Scientist: A tyrosine sits on a helix of our target, a Bacteroidota thioredoxin family protein, near a strand bearing leucines and acidic residues. A nanobody is modelled against this site.

The target is: MAVSNVNDSEFNKALKTHDDVIVKYYADWCGACRLYAPIFKRLSEDKRFKKVKFLEVNIDHCPRAKGKVKIDFIPFVATFKNGELLDAMPTTQQTKTVIMLEELVRYDALIEHNYR

The starting nanobody, numbered sequentially along its chain, is: QVQLQESGGGSVQAGGSLKLSCAASGRTSSIRPMGWFRQAPGQDREFVATIYWAGLTKYADSVKGRFTISRDNAKNTGYLQMNSLKPEDTAVYYCAAISFSVETGGRPNYYWGQGTQVTVSS

Predicted complex (target, then binder):
Amino acid sequence: MAVSNVNDSEFNKALKTHDDVIVKYYADWCGACRLYAPIFKRLSEDKRFKKVKFLEVNIDHCPRAKGKVKIDFIPFVATFKNGELLDAMPTTQQTKTVIMLEELVRYDALIEHNYR
Amino acid sequence: QVQLQESGGGSVQAGGSLKLSCAASGRTSSIRPMGWFRQAPGQDREFVATIYWAGLTKYADSVKGRFTISRDNAKNTGYLQMNSLKPEDTAVYYCAAISFSVETGGRPNYYWGQGTQVTVSS
């Protein structure tokens, strides 16, 4: 699964058409964002997350997508479940990104564990 | 390892209110969803509410509009505000949480508190 570079219109469409979305917020001037990009891309190809739509958003060009979160530092990552914000944090770490992805794909896990 | 400790249970008359707390301690940095379940004597344990890291919530139909789940991520504490209590809400209330461990590739670890009794008399 490839990472989709989106504008505001495409971002909104992705939130409406995909149940599970993860977004990387970046800027061209951000060196840390360039180092993080291959990590995010590798995760987009992981079979565990095959149902997750991976997006990247340039914060300098996408004010509406940027406005969905409160960004203090970039790279910044957010997850959305059925168009609603689920988790958000600045990070450059694969391990923190995996935690966010597992939370997203296991959204119902707490309820399901109780009934098993 | 995470420990969950409930507090705030007790007895109230119908129409009353209680606020439950669930304090998490230990290795809490990867706790994500927190939730509440309840079990009345002779009944199956049932889902009450869950709250996700950024604040998204989910409620059982039986409590929607009367109960509010919240969390303070800085304190690793979840809360359940219970208003307009009914005798049918009488149960042991359990706090639950999932952590997604980095060391296990993000696999979930499930934690439960010991339970706190809520009794609503008519």

What holds them together?

Colleague: All structures and binding outcomes here are computed, not measured. The binder's CDR2 meets that tyrosine, Y107, and the target's strand from E84 to D87. CDR1 reaches the target's D87 and E103, while CDR3 and the framework cover helical residues from T95 to Y115. We compare each candidate with the parent, the best design so far.

Scientist: What happens when the binder carries Y52→F in CDR2?

Colleague: Predicted binding deteriorates. Phenylalanine keeps the packing against the target's L86 and Y107 and adds E103 and I111, but lacks the hydroxyl that bonded to Y107's backbone. The binder's K58 also loses its salt bridge to the target's D108. The extra packing apparently cannot compensate.

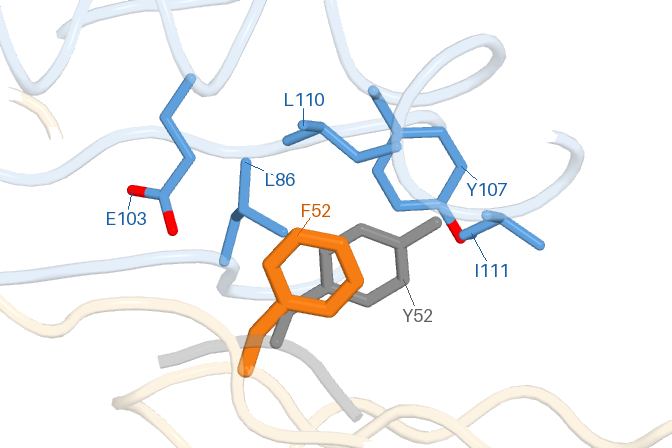
Y52→F near the target's L86, E103 and Y107, with the old side chain gray, the new one orange and target residues blue. Only one of the repeated predictions is pictured each time, with dashes for its possible hydrogen bonds; the text follows the consensus of the predictions, so the two can differ.

Scientist: Which direction does binding move with R32→D in CDR1?

Colleague: Sharply downward in the prediction, with no reliable placement of the binder. Arginine formed salt bridges with the target's D87 and E103. Aspartate probably brings repulsion to that acidic pair.

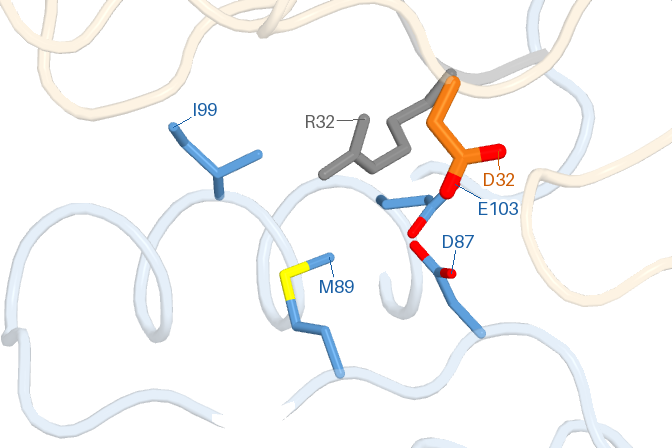
R32→D with the target's D87, I99 and E103.

Scientist: What does G105→F in CDR3 do to affinity?

Colleague: Nothing meaningful; predicted affinity holds steady. Glycine only grazed the target's R48, V98 and E102, and the ring merely brushes R48 and E102.

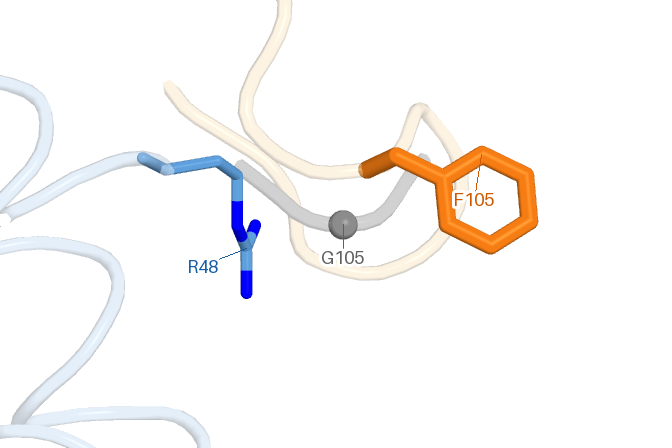
G105→F beside the target's R48.

Scientist: Does A54→L in CDR2 weaken the hold?

Colleague: No, the modelled hold becomes firmer. Alanine touched the target's L85 and L86, with a backbone hydrogen bond to L86. Leucine gives up that bond but lies along L85 through A88, and the broader coverage plausibly explains the gain. This becomes the parent.

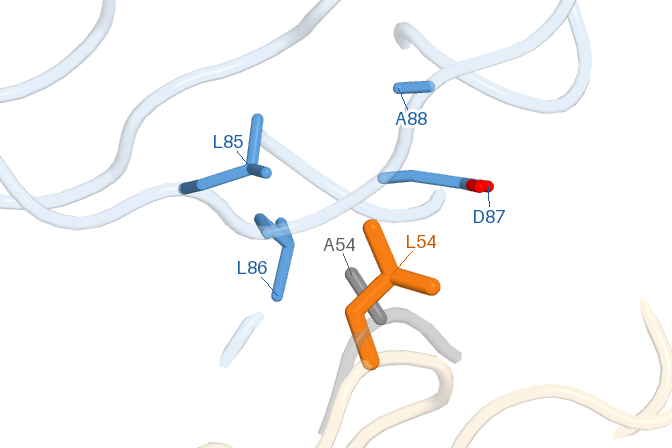
A54→L along the target's L85 to A88.

Scientist: On this parent, is Y52→F worth synthesizing for tighter binding?

Colleague: No, it is predicted to bind far worse. Again it trades the hydrogen bond to the target's Y107 backbone for packing on E103 and I111. The binder's R32 also loses its bridge to E103, and its F37 leaves the target's L110 and N114. The hydroxyl may help seat this pose.

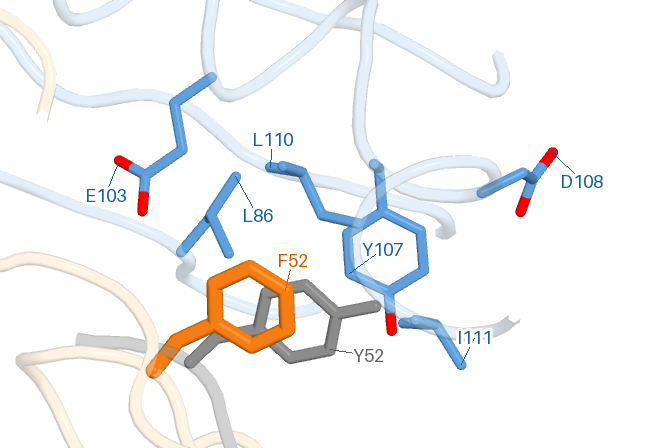
Y52→F with the target's L86, E103, Y107 and I111.

Scientist: What happens with L56→E in CDR2, plus I98→L + G105→L in CDR3?

Colleague: Binding probably stays level in the model. Position 56 exchanges packing on the target's E84 to L86 for packing and a hydrogen bond with Y107. Position 98 keeps the target's A109 and L110, while 105 loses a backbone bond to R48. Gains and losses may cancel; the parent stays.

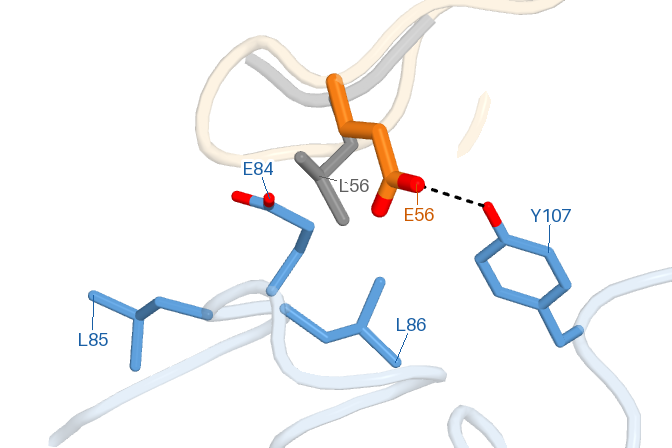
L56→E near the target's E84, L86 and Y107.

Scientist: Which way does binding go with L54→G + I98→V + Y110→L?

Colleague: Steeply downward, as computed, and the pose shifts. Glycine keeps only a backbone bond to the target's L86. Valine moves from the target's A109 and L110 to I111, and leucine at CDR3 position 110 loses tyrosine's contacts with A109, L110 and H113. All three side chains shrink, so blame is hard to assign.

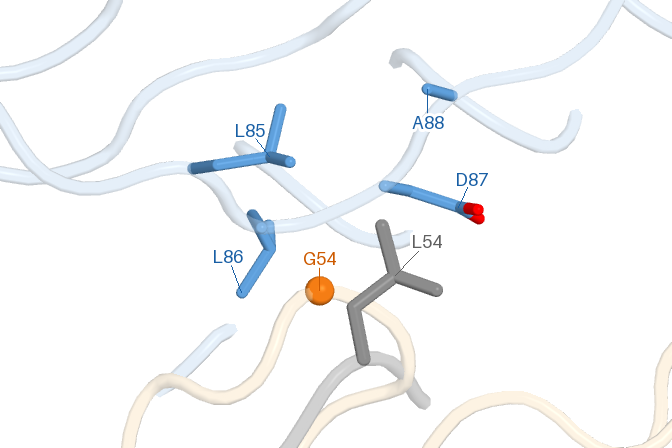
L54→G beside the target's L85 to A88.

Scientist: What does L54→G alone do to affinity?

Colleague: It greatly lowers predicted affinity. The backbone bond to the target's L86 returns, but packing along L85 to A88 disappears. That suggests side-chain coverage matters more than this bond, though glycine may also loosen the loop.

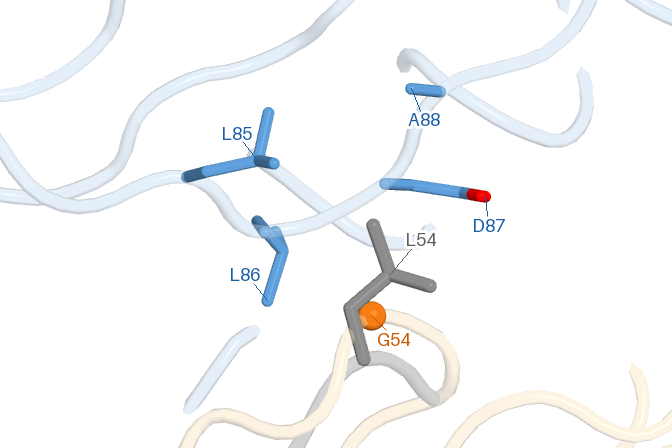
L54→G alone, against the target's L85 to A88.

Scientist: Does P33→E in CDR1 reduce the hold?

Colleague: No, the predicted hold strengthens. Proline had no consistent contact, whereas glutamate rests against the target's L110. In the framework, the binder's F37 picks up the target's I111 and its F47 gains a backbone bond to Y115. No salt bridge explains the gain, so packing or a freer backbone may be responsible. We carry it forward.

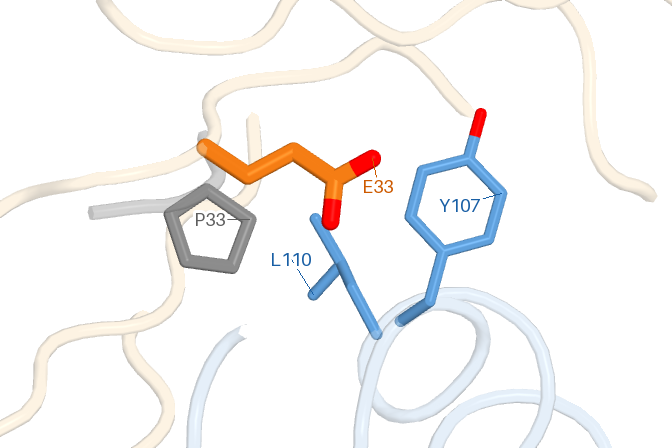
P33→E near the target's Y107 and L110.

Scientist: Is L54→S + G106→L + Y110→F worth making?

Colleague: No, expect much weaker binding. Serine replaces packing on the target's L85 and D87 with a hydrogen bond to L86's backbone. In CDR3, the new leucine gains the target's V98 and I99, and phenylalanine keeps L110 and H113 while adding A109. Shrinking position 54 is my suspect, given the glycine result, but it isn't isolated.

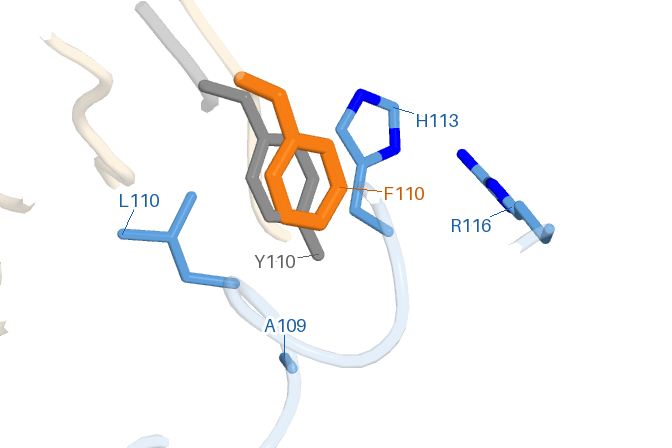
Y110→F with the target's A109, L110 and H113.

Scientist: What happens with Y52→F + W53→R in CDR2, plus V102→E in CDR3?

Colleague: Predicted binding improves, making this the parent. Tryptophan hardly reached the target's D87; arginine forms a salt bridge with it and bonds to A88's backbone. Glutamate keeps valine's contact with the target's I99, drops T95 and pairs with K96. Phenylalanine adds the target's Y107 to L86 and E103. The outgoing parent's Y52 already lacked its hydrogen bond, so removing the hydroxyl may cost less here. No single mutation can take the credit.

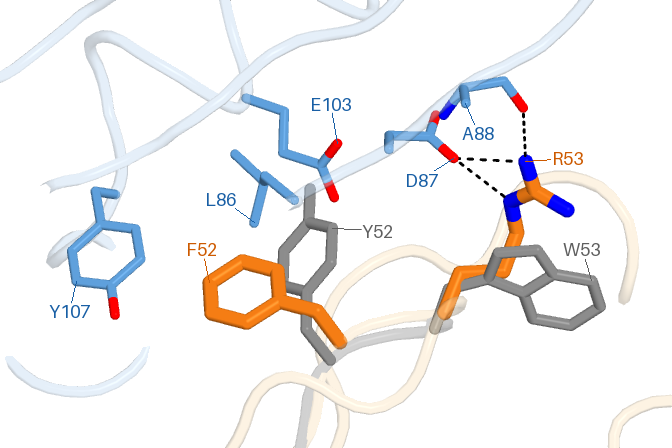
Y52→F + W53→R with the target's L86, D87, A88 and Y107.

Scientist: Which direction does F52→Q take binding?

Colleague: Downward, in the model. Glutamine still touches the target's L86 and Y107 but loses E103. A flexible polar chain probably fills this space less well than a ring.

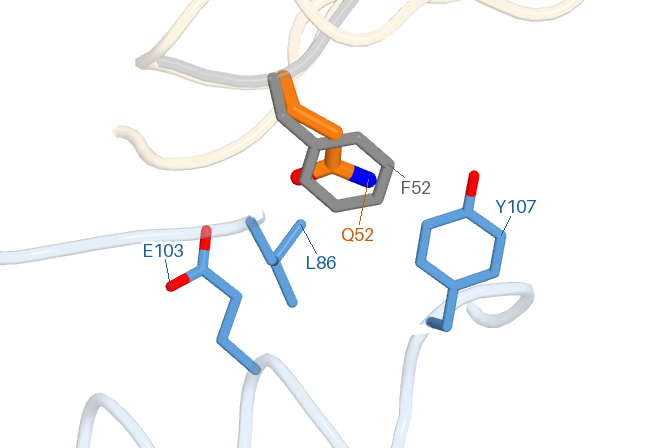
F52→Q among the target's L86, E103 and Y107.

Scientist: What does G35→D + L56→Y + Y110→E do to affinity?

Colleague: It lowers predicted affinity substantially. Tyrosine at 56 adds the target's K81 and Y107 to E84 and L86. But aspartate, in CDR1, makes no stable contact where glycine skimmed the target's L110, and glutamate largely loses tyrosine's packing on L110 and H113. The binder's F37 also leaves L110 and I111. The two acids may disrupt this hydrophobic patch.

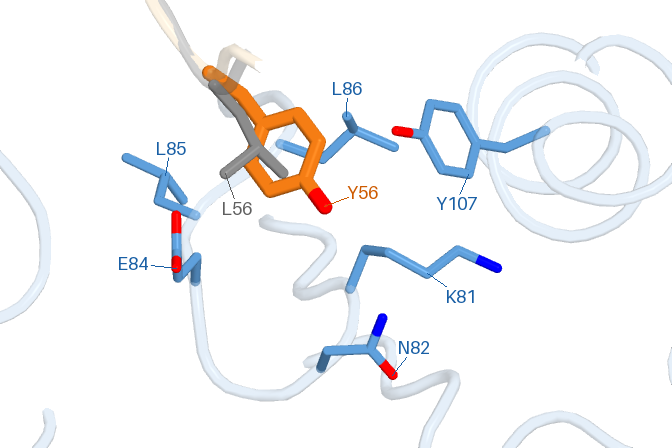
L56→Y near the target's K81, E84, L86 and Y107.

Scientist: Does K58→R in CDR2, with F100→I + P108→K in CDR3, weaken the hold?

Colleague: Yes, the computed hold is much reduced. Arginine keeps the bridge to the target's D108 but loses the bond to Y107's backbone. Isoleucine retains the target's I99 and E103 but drops E102 and R106. Lysine bonds to R106's backbone, yet brings a positive charge close to that arginine. Any of these could contribute.

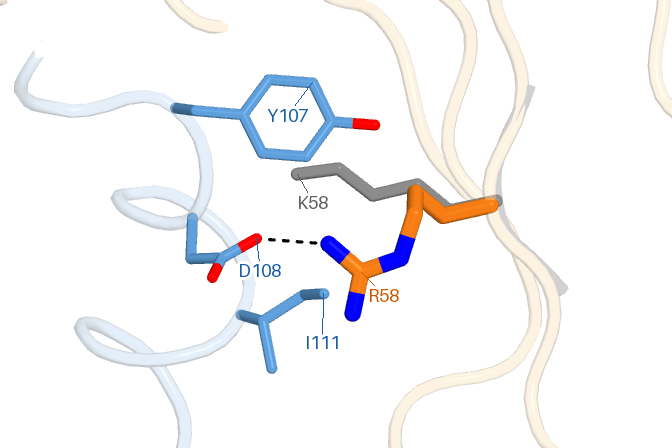
K58→R with the target's Y107, D108 and I111.

Scientist: Is G106→R worth synthesizing?

Colleague: Probably not; predicted binding looks unchanged. Glycine skimmed the target's I99 and E102, and arginine only skims R106. The binder's T104 gains a hydrogen bond to the target's R48 while its E102 loses the K96 bridge, perhaps an even trade.

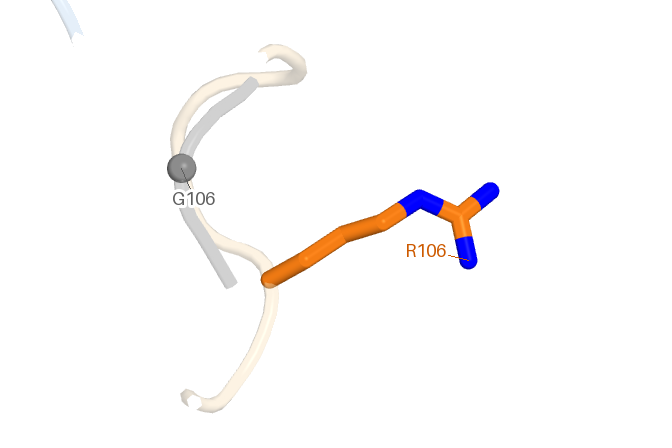
G106→R, with the old binder laid onto the new pose and no target residue close enough to draw.

Scientist: What happens with R32→F + F52→M + S101→D?

Colleague: Predicted binding deteriorates badly. Phenylalanine at 32 packs against the target's L86, D87, E103 and Y107 but forfeits the D87 salt bridge. Methionine keeps only Y107, and CDR3 position 101 still scarcely touches the target's I99. Losing the arginine and the ring at 52 fits earlier setbacks, though their shares are unknown.

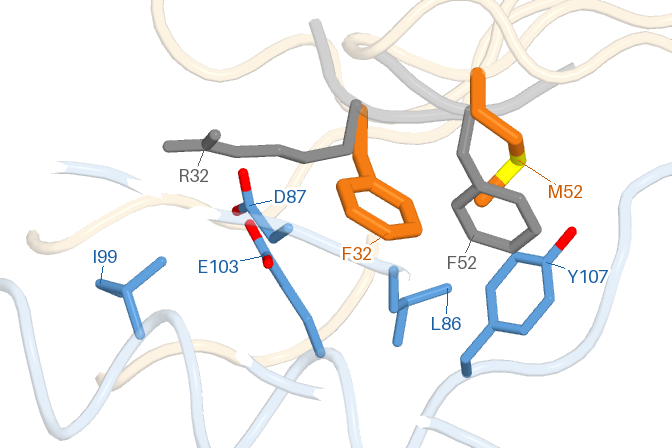
R32→F + F52→M with the target's L86, D87, E103 and Y107.

Scientist: Which way does binding move with G106→Y?

Colleague: Nowhere; the prediction stays flat. Unlike glycine, tyrosine packs against the target's T95, V98, I99 and E102. However, the binder's E102 exchanges its K96 bridge and I99 contact for a hydrogen bond to T95, which may offset that.

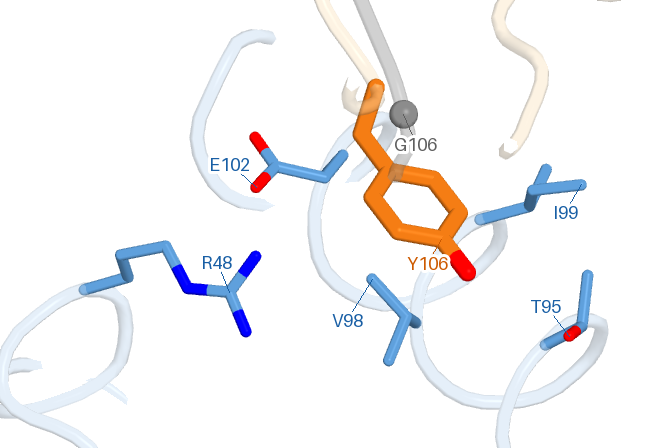
G106→Y with the target's T95, V98, I99 and E102.

Scientist: What does M34→Y in CDR1 do to affinity?

Colleague: Nothing appreciable is predicted. Both side chains only graze the target's L110, so the parent stands.

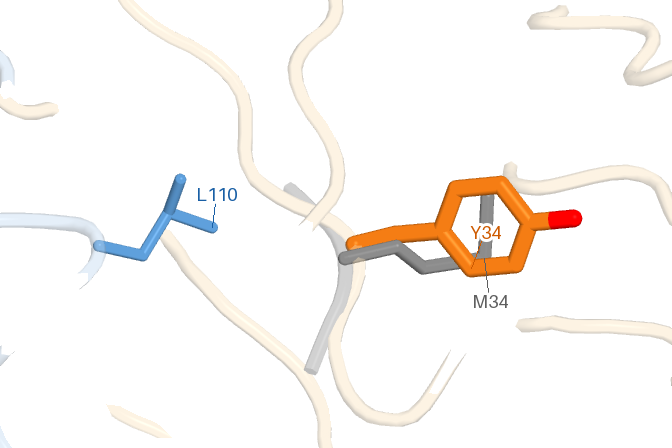
M34→Y near the target's L110.

Scientist: Which design is best overall?

Colleague: The one carrying P33→E + Y52→F + W53→R + A54→L + V102→E. It is predicted to bind far better than the start, with a confidently modelled interface.

Its sequence is: QVQLQESGGGSVQAGGSLKLSCAASGRTSSIREMGWFRQAPGQDREFVATIFRLGLTKYADSVKGRFTISRDNAKNTGYLQMNSLKPEDTAVYYCAAISFSEETGGRPNYYWGQGTQVTVSS

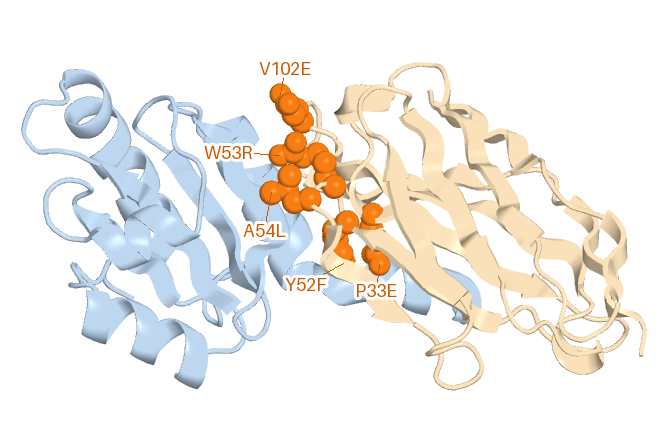
The final complex, with the target pale blue, the binder pale orange and side chains that differ from the start as orange spheres.

Scientist: So what does this target want from a binder?

Colleague: The predictions favor positive charge facing its D87, supplied by the binder's R32 and R53, and leucine at binder position 54 to cover the strand. Position 52 suits an aromatic ring against the target's L86 and Y107: tyrosine where its hydroxyl bonds, with phenylalanine succeeding only alongside W53→R + V102→E. Glutamate is favored over proline at 33.

The best design also covers the target's L110, I111 and H113 using the binder's F37, F47, I98 and Y110, lays F100 across the helix, and pairs K58 with the target's D108, though none of these is tested alone. Binder positions 34, 105 and 106 accept bulk without predicted benefit.

Avoid an acid at binder position 32, glutamine at 52 and very small residues at 54. On weaker evidence, from combined mutations, avoid acids at 35 and 110, and lysine at 108 beside the target's R106.